# Fitting a helical minibinder to a response regulator

The starting design is an 88-residue, three-helix minibinder that lies against a response regulator from Azohydromonas. Its first helix meets the target's C-terminal region, its long second helix runs from there across the middle of the target, and its third helix adds contacts alongside. Every structure and binding outcome here comes from computation, not measurement.

Target sequence: MTFPLPLSDTGPTGQAEPAGDAPARIRLLVADDHHVVLDGLSTILDMQADMQVVAQASDGAQAVELWVREHPDVGLIDLSMPRLTGVEAITAIRRHEPRAKLIILTTYDGDEDIYRGLHAGAKAYLLKDVRRDELLRCIRVVHEGGHYINPELAGRLASRLTRDGLSQREMEVLVLIERGLSNKLIARELQVAEGTVKTHVKAILAKLEARSRTEAIAIGVRRGLLKR

Starting binder: SFAERIRRRNAQIRERIAIENLREGMPPEEVQRDVAALAAGDERREALPDRYAARLERLFERSARGEVEDFEAELEALIRRAQEEARQ

The two are predicted to dock like this:
């Protein structure tokens, strides 16, 4: 189940009214700079017998303030917020409370955003189009002290960590190109045919989108494949 | 996914190189040998995202079951290993 996410900004909300006299519920903070997202999430989460939204924040600074004031159990934090970004808010909250249980819930699915969010200490990373049952399961896992990521986002993180580059042999050839060796000397060094070296050079140029050996060296340094 | 996109791109590059090498007069058996070597090297790297996706999923599953004592340390170690292996 998904819900629409309108883009209107109606400003922050303060303290939510206390819930009724129920068994201990997971106390949630929701932070997003779109008021309708805050209201929609609060409605879904408050419908759960074991959950209660106790704070709504409309920016990152407010999220930090309300975390400290309301002492929620779990926070749902959007990445793109004014004043402080979601990553900055997570970092600030964790400086105060290192074991804070924070979930990223965002539209950003870029591998760099996933990496930075998890590296900042978020317990989970979810997209806003997440199904209701997955969102609720994630909250419960995180509340129990666990971490959560779905397989597609794990794959994107893995791709970021292993960033597409050159094969081992291609890297060996690129290093020797940087040293100024000709294809013939590279062939001797690696004990392969000169034609094989030419084949690897063509692969290096194609993968780096380089027009020449000189440009391949410059790109290699710029991308961190080669030492300065 | 990213792994399939990378595999497709690398295969296209190998095909273009094979055609170019044949046009330049390289013997067909040498073209085949060299392209196979490129493919083997690419295949080792193309497997890394899938392997580390599985390792990440396993870590998170273990954490969800309460079986991980220091998640941040294990995640950092896995990240470091992935980056080191990607540079090989």
């Amino acid at each position: 189940m998904t819900f629409p996410l309108p883009l209107s900004d109606t400003g922050p909300t303060g303290q939510a009214e206390p819930a009724g006299d129920a068994p201990a519920r997971i106390r949630l903070l929701v932070a997003d700079d779109h008021h309708v997202v805050l209201d929609g999430l609060s409605t879904i989460l408050d419908m759960q017998a074991d959950m209660q939204v106790v704070a709504q924040a409309s920016d990152g600074a407010q999220a930090v303030e309300l975390w400290v004031r309301e002492h929620p159990d779990v926070g749902l934090i959007d990445l793109s917020m004014p004043r402080l970004t979601g990553v900055e808010a997570i970092t600030a909250i964790r400086r105060h409370e290192p074991r804070a249980k924070l979930i990223i819930l965002t539209t950003y699915d870029g591998d760099e955003d996933i990496y930075r969010g998890l590296h900042a200490g978020a317990k989970a990373y979810l997209l806003k189009d997440v199904r209701r049952d997955e969102l609720l399961r994630c909250i419960r896992v995180v509340h129990e002290g666990g971490h959560y990521i779905n397989p597609e986002l794990a794959g994107r993180l893995a791709s970021r960590l292993t960033r597409d580059g050159l094969s081992q042999r291609e890297m060996e050839v690129l290093v020797l190109i940087e040293r100024g060796l000709s294809n013939k000397l590279i062939a001797r060094e690696l004990q392969v045919a000169e034609g094989t070296v030419k084949t690897h050079v063509k692969a290096i140029l194609a993968k780096l989108e380089a027009r020449s050996r000189t440009e391949a060296i410059a790109i290699g340094v710029r991308r961190g494949l080669l030492k300065r | 996914s990213f792994a399939e996109r990378i595999r497709r791109r690398n295969a296209q590059i190998r095909e273009r190189i094979a055609i170019e090498n044949l046009r330049e007069g390289m013997p067909p058996e040498e073209v085949q040998r060299d392209v196979a070597a490129l493919a083997a090297g690419d295949e080792r790297r193309e497997a890394l995202p899938d392997r580390y996706a599985a390792r990440l999923e396993r870590l998170f599953e273990r954490s969800a079951r309460g079986e991980v004592e220091d998640f941040e340390a294990e995640l950092e170690a896995l990240i470091r290993r992935a980056q080191e292996e990607a540079r090989q």

Below, residues numbered up to 88 belong to the binder, and all higher numbers belong to the target. Each trial makes replacements in the running best, which is initially the starting design.

## The middle of the target: H147 to T162

Q: S63 hydrogen-bonds to target H147, including its backbone, and A86 rests against T162. What does S63→P/A86→M do?

A: Predicted affinity is about the same, so neither replacement is kept. P63 has no lasting contact, while M86 reaches both T162 and G165. The loss and gain may offset each other, or both may matter little.

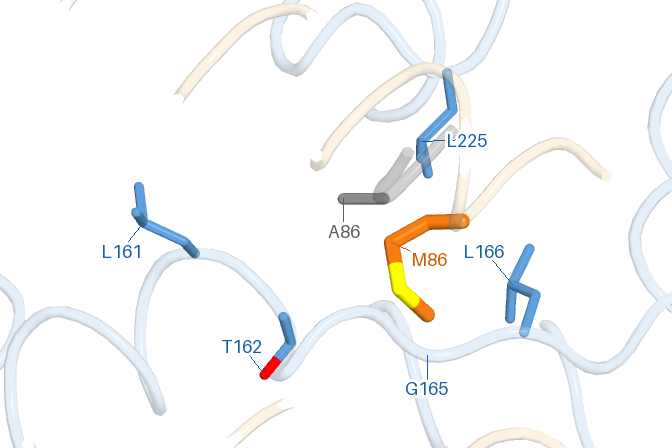
A86→M, with the old side chain in gray, the new one in orange, and target residues including T162 and G165 in blue. Throughout, dashed lines are the polar contacts of just the one model drawn; the discussion ignores those that don't recur across predictions.

Q: A53 grazes target A154, G155 and A158, and E72 forms a salt bridge with R94. How does A53→S/E72→N fare?

A: It comes out level in the prediction and is set aside. S53 hydrogen-bonds to the G155 backbone, perhaps compensating for the salt bridge that neutral N72 gives up.

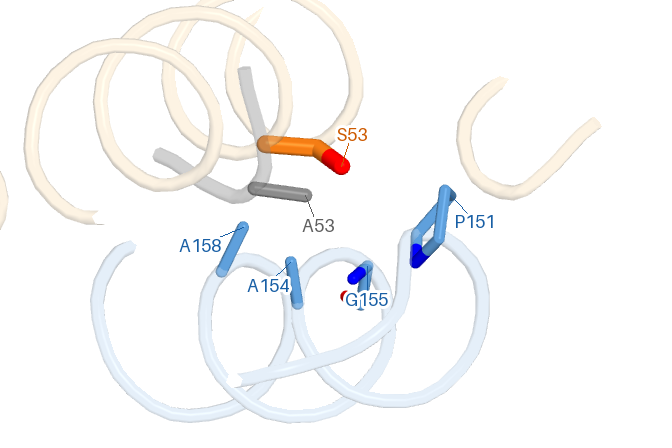
A53→S beside target A154, G155 and A158.

Q: F2 leans on target R156, and F60 lies against H147, Y148 and I149. What follows from F2→W/F60→D?

A: The variant is predicted to bind more weakly and is dropped. W2 spreads over G155, R156 and S159, while D60 loses H147 but hydrogen-bonds to the I149 backbone. Putting a charge against a largely nonpolar patch may be costly, though the two effects cannot be separated.

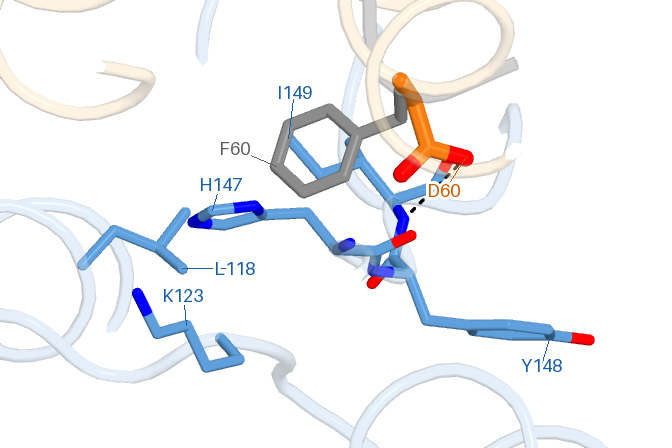
F60→D among target L118, H147, Y148 and I149.

## The K202 helix and the patches at L157 and H147

Q: I17 touches target K202 and A203. Does I17→M change anything?

A: The model sees essentially no difference, and I17 stays. Methionine meets the same residues, suggesting that either hydrophobic shape fits.

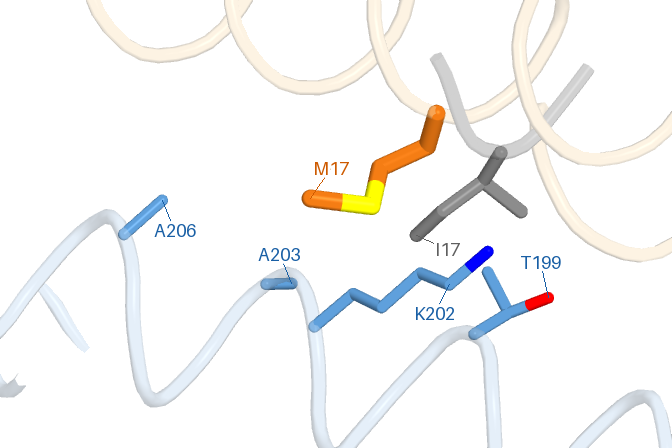
I17→M near target K202 and A203.

Q: L56 contacts target L157 and A158, and I79 contacts Y115 and L161. What about L56→M/I79→K?

A: Predicted binding holds steady, as does the running best. M56 keeps both partners, and K79 keeps only L161. Lysine's hydrocarbon stem may partly stand in for isoleucine.

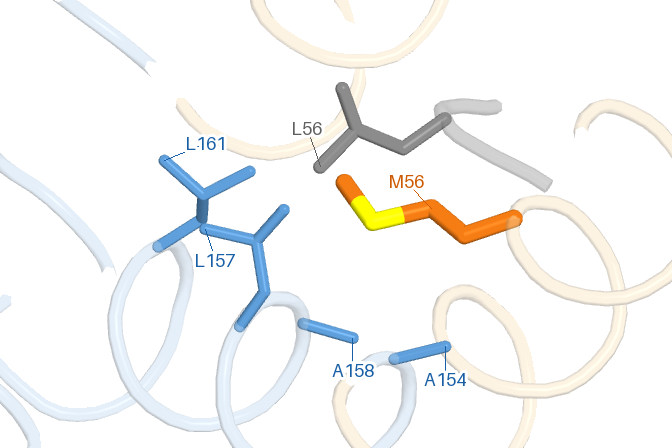
L56→M beside target L157, A158 and L161.

Q: L38 sits against target T199 and A203, and F71 against H147. Where does L38→M/F71→L land?

A: It comes out behind in the prediction and is discarded. M38 retains T199 but loses A203, while L71 still reaches H147. A poorer fit at 38 or the missing aromatic ring at 71 could be responsible.

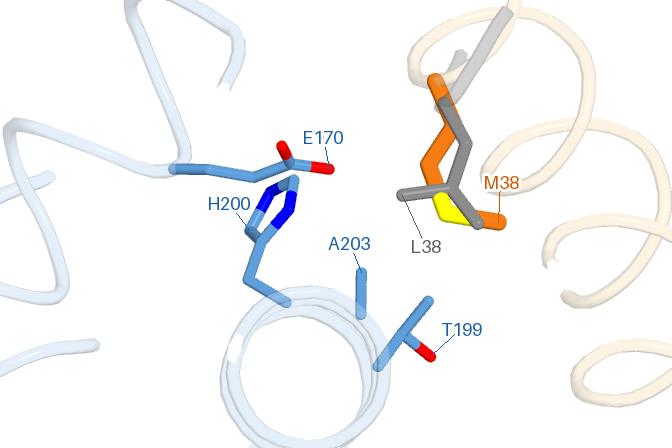
L38→M near target T199, H200 and A203.

Q: F60 covers target H147, Y148 and I149. What happens with F60→M alone?

A: The prediction is about even, so F60 remains. Methionine covers the same stretch, which suggests that nonpolar bulk can serve here without a ring.

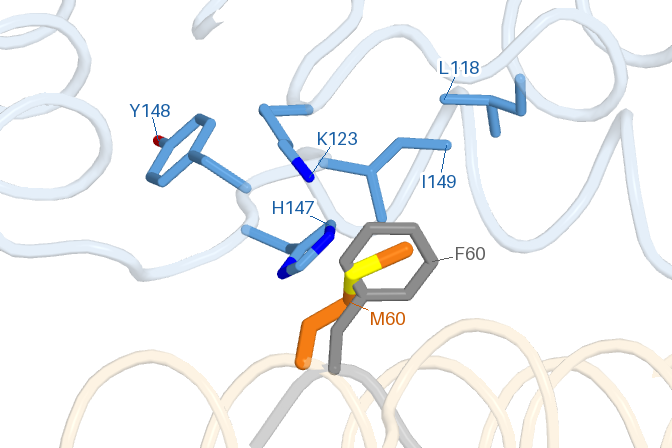
F60→M facing target H147, Y148 and I149.

Q: E20 lies along target K202, and F71 touches H147. What is the effect of E20→A/F71→E?

A: This variant is far less likely to bind, by the model, and is not kept. It cannot be placed reliably on the target, so its contacts are unknown. Removing an acid beside K202 and swapping a hydrophobic ring for a charge are both plausible causes.

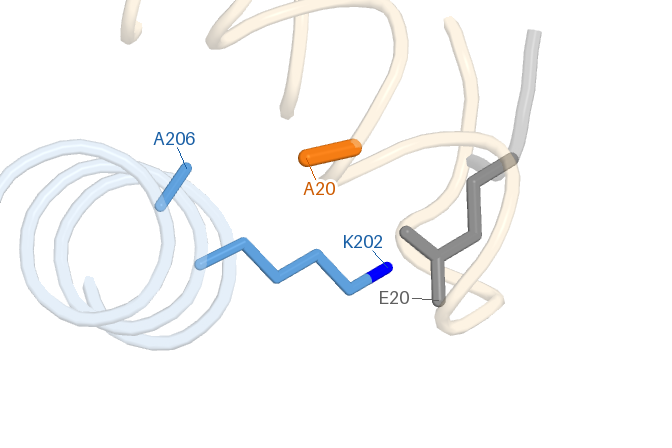
E20→A near target K202 and A206, with the variant superimposed on the earlier design's pose.

## Around the R163 loop

Q: N10 brushes target K207, while R45 runs along G165, L166 and S167 and hydrogen-bonds to the L166 backbone. What does N10→D/R45→D bring?

A: Predicted affinity increases, and this becomes the running best. D10 still only skims K207, and D45 has no stable partner. Elsewhere, I6 meets R163 and F60 meets L118. The local contacts do not explain the gain, though a more negative binder may suit the basic R163 and K207.

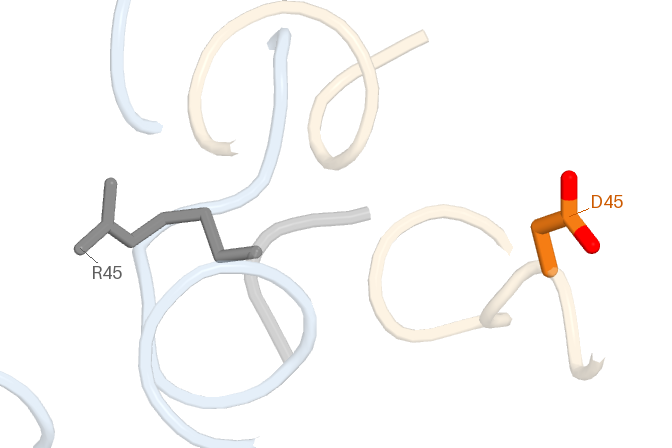
R45→D, with the old binder superimposed on the new pose and no target residue near enough to draw.

Q: E46 now forms a salt bridge with target R163. How does E46→H compare?

A: The two designs are roughly tied in the prediction, and E46 stays. H46 makes no persistent contact, while F2 picks up E152 and G155. The bridge may be dispensable, or those gains may cover its loss.

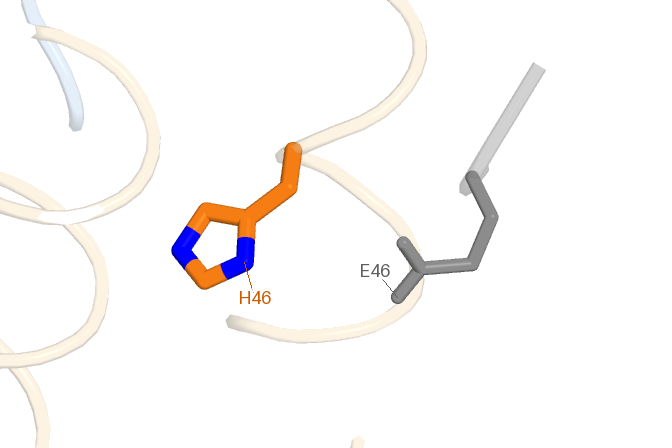
E46→H, with the old binder overlaid on the new pose and no target residue within drawing range.

Q: P49 rests on target R163. What comes of P49→M?

A: The design is predicted to bind more tightly, so M49 joins the running best. It contacts S159, and F2 gains G155, R156 and a backbone hydrogen bond to E152, although a few contacts elsewhere disappear. Methionine's reach may help, as may removing proline's constraint on the helix.

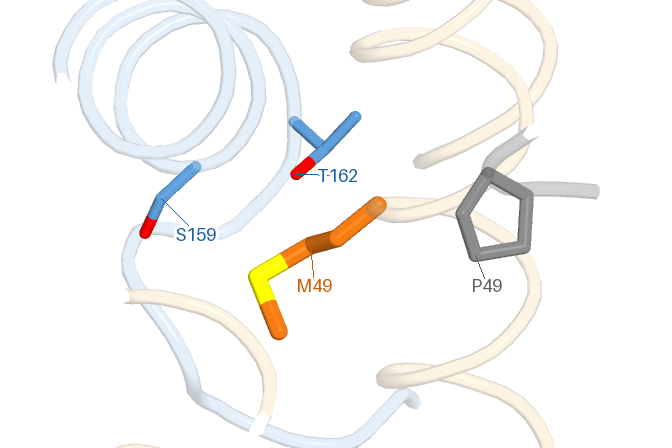
P49→M beside target S159 and T162, with the old binder overlaid on the new pose.

## The flanking helices and the loop between them

Q: R9 hydrogen-bonds to the target's G165 backbone and touches K207, despite their like charges. What does R9→W do?

A: Predicted affinity decreases sharply, and R9 is retained. W9 still touches K207 but lacks the hydrogen bond, and both D45 and A86 lose links to R163. This polar network seems to outweigh any relief from charge repulsion.

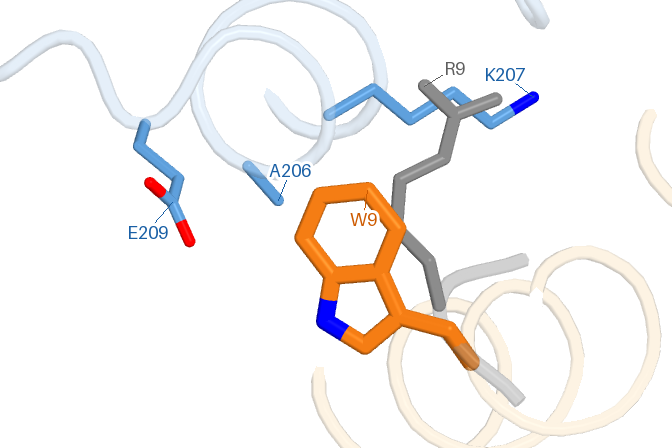
R9→W near target A206, K207 and E209, with the old binder placed on the new pose.

Q: L38 contacts target T199, and L48 contacts T162. How does L38→P/L48→I turn out?

A: The pair is predicted to destabilize the complex greatly and is dropped. I48 keeps T162, but P38 loses its hold on the target. Proline disrupting the second helix is the likelier cause, though it is not tested alone.

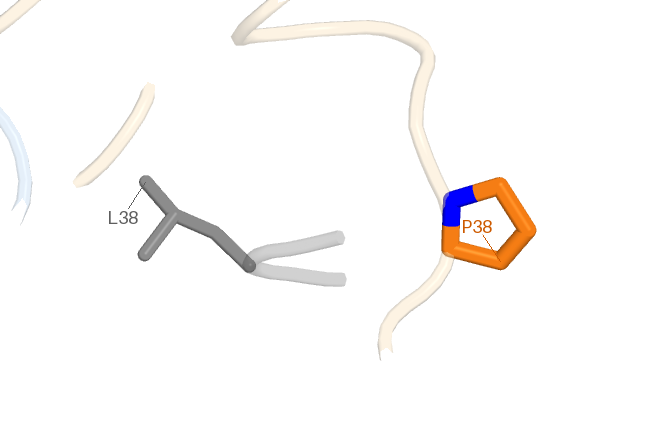
L38→P, with the old binder placed on the new pose and no target residue close enough to show.

Q: F2 now spans target E152, G155, R156 and S159, with its backbone hydrogen-bonded to E152. What about F2→R?

A: Binding is predicted to be weaker, so F2 stays. R2 forms a salt bridge with D111, but of the old partners it keeps only the like-charged R156. Repulsion and lost surface contact probably outweigh the new bridge.

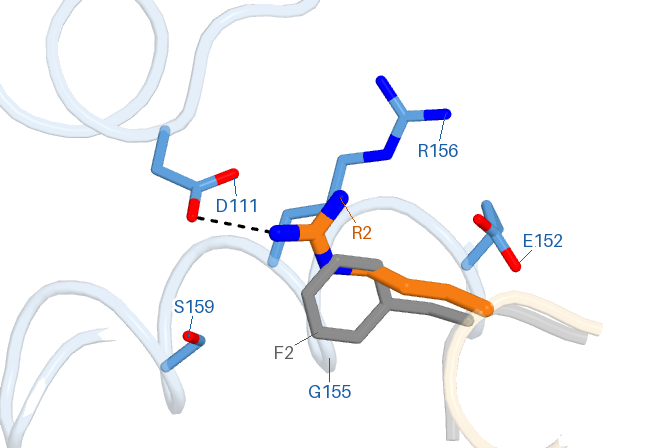
F2→R among target D111, E152, G155, R156 and S159.

Q: A37 has no regular partner, while D45 now forms a salt bridge with target R163 and touches G165 and S167. What results from A37→E/D45→Q?

A: It comes out ahead in the prediction, and both replacements are kept. E37 reaches H200, and L38 regains A203. Q45 lies along G165, L166 and S167 and hydrogen-bonds to the T162 and L166 backbones. An amide can both donate and accept hydrogen bonds, which may suit this loop, but either replacement could supply the gain.

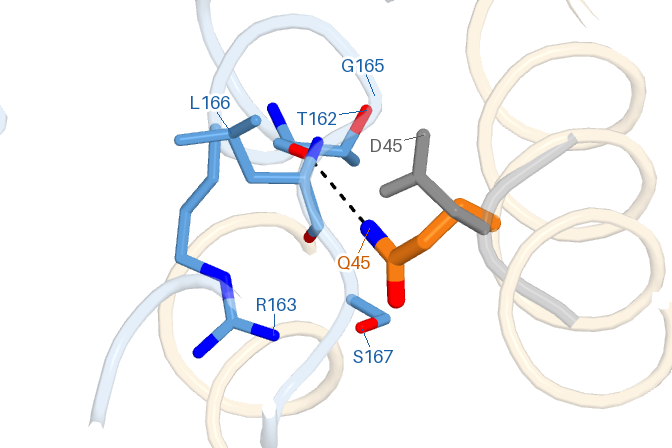
D45→Q beside target T162, R163, G165, L166 and S167.

## What this target wants from a binder

The overall best design carries N10→D/A37→E/R45→Q/P49→M. It comes out far ahead of the start in the prediction, with a confidently modelled interface.

Final binder: SFAERIRRRDAQIRERIAIENLREGMPPEEVQRDVAELAAGDERQEALMDRYAARLERLFERSARGEVEDFEAELEALIRRAQEEARQ

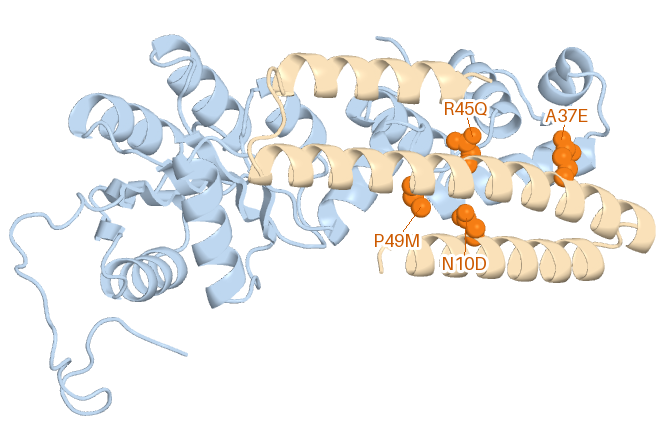
The final complex, with the target in pale blue, the binder in pale orange, and side chains that differ from the start as orange spheres.

The predictions favor hydrophobic side chains at several sites: phenylalanine at 2 over target R156, leucine at 38 against T199 and A203, and methionine at 49 beside S159. Isoleucine or methionine serves at 17, and phenylalanine or methionine at 60. F71 looks worth keeping against H147, although the evidence for it, as for L38, comes only from paired replacements.

Among polar contacts, they favor arginine at 9 near K207, and glutamine at 45 along the loop backbone together with glutamate at 37 beside H200. In the final model, E20 and E24 also form salt bridges with K202, while N21 and D34 hydrogen-bond to T199, though none of these is tested individually.

The predictions disfavor arginine at 2 and tryptophan at 9. Less directly, they argue against proline at 38 and against acids at the hydrophobic positions 60 and 71.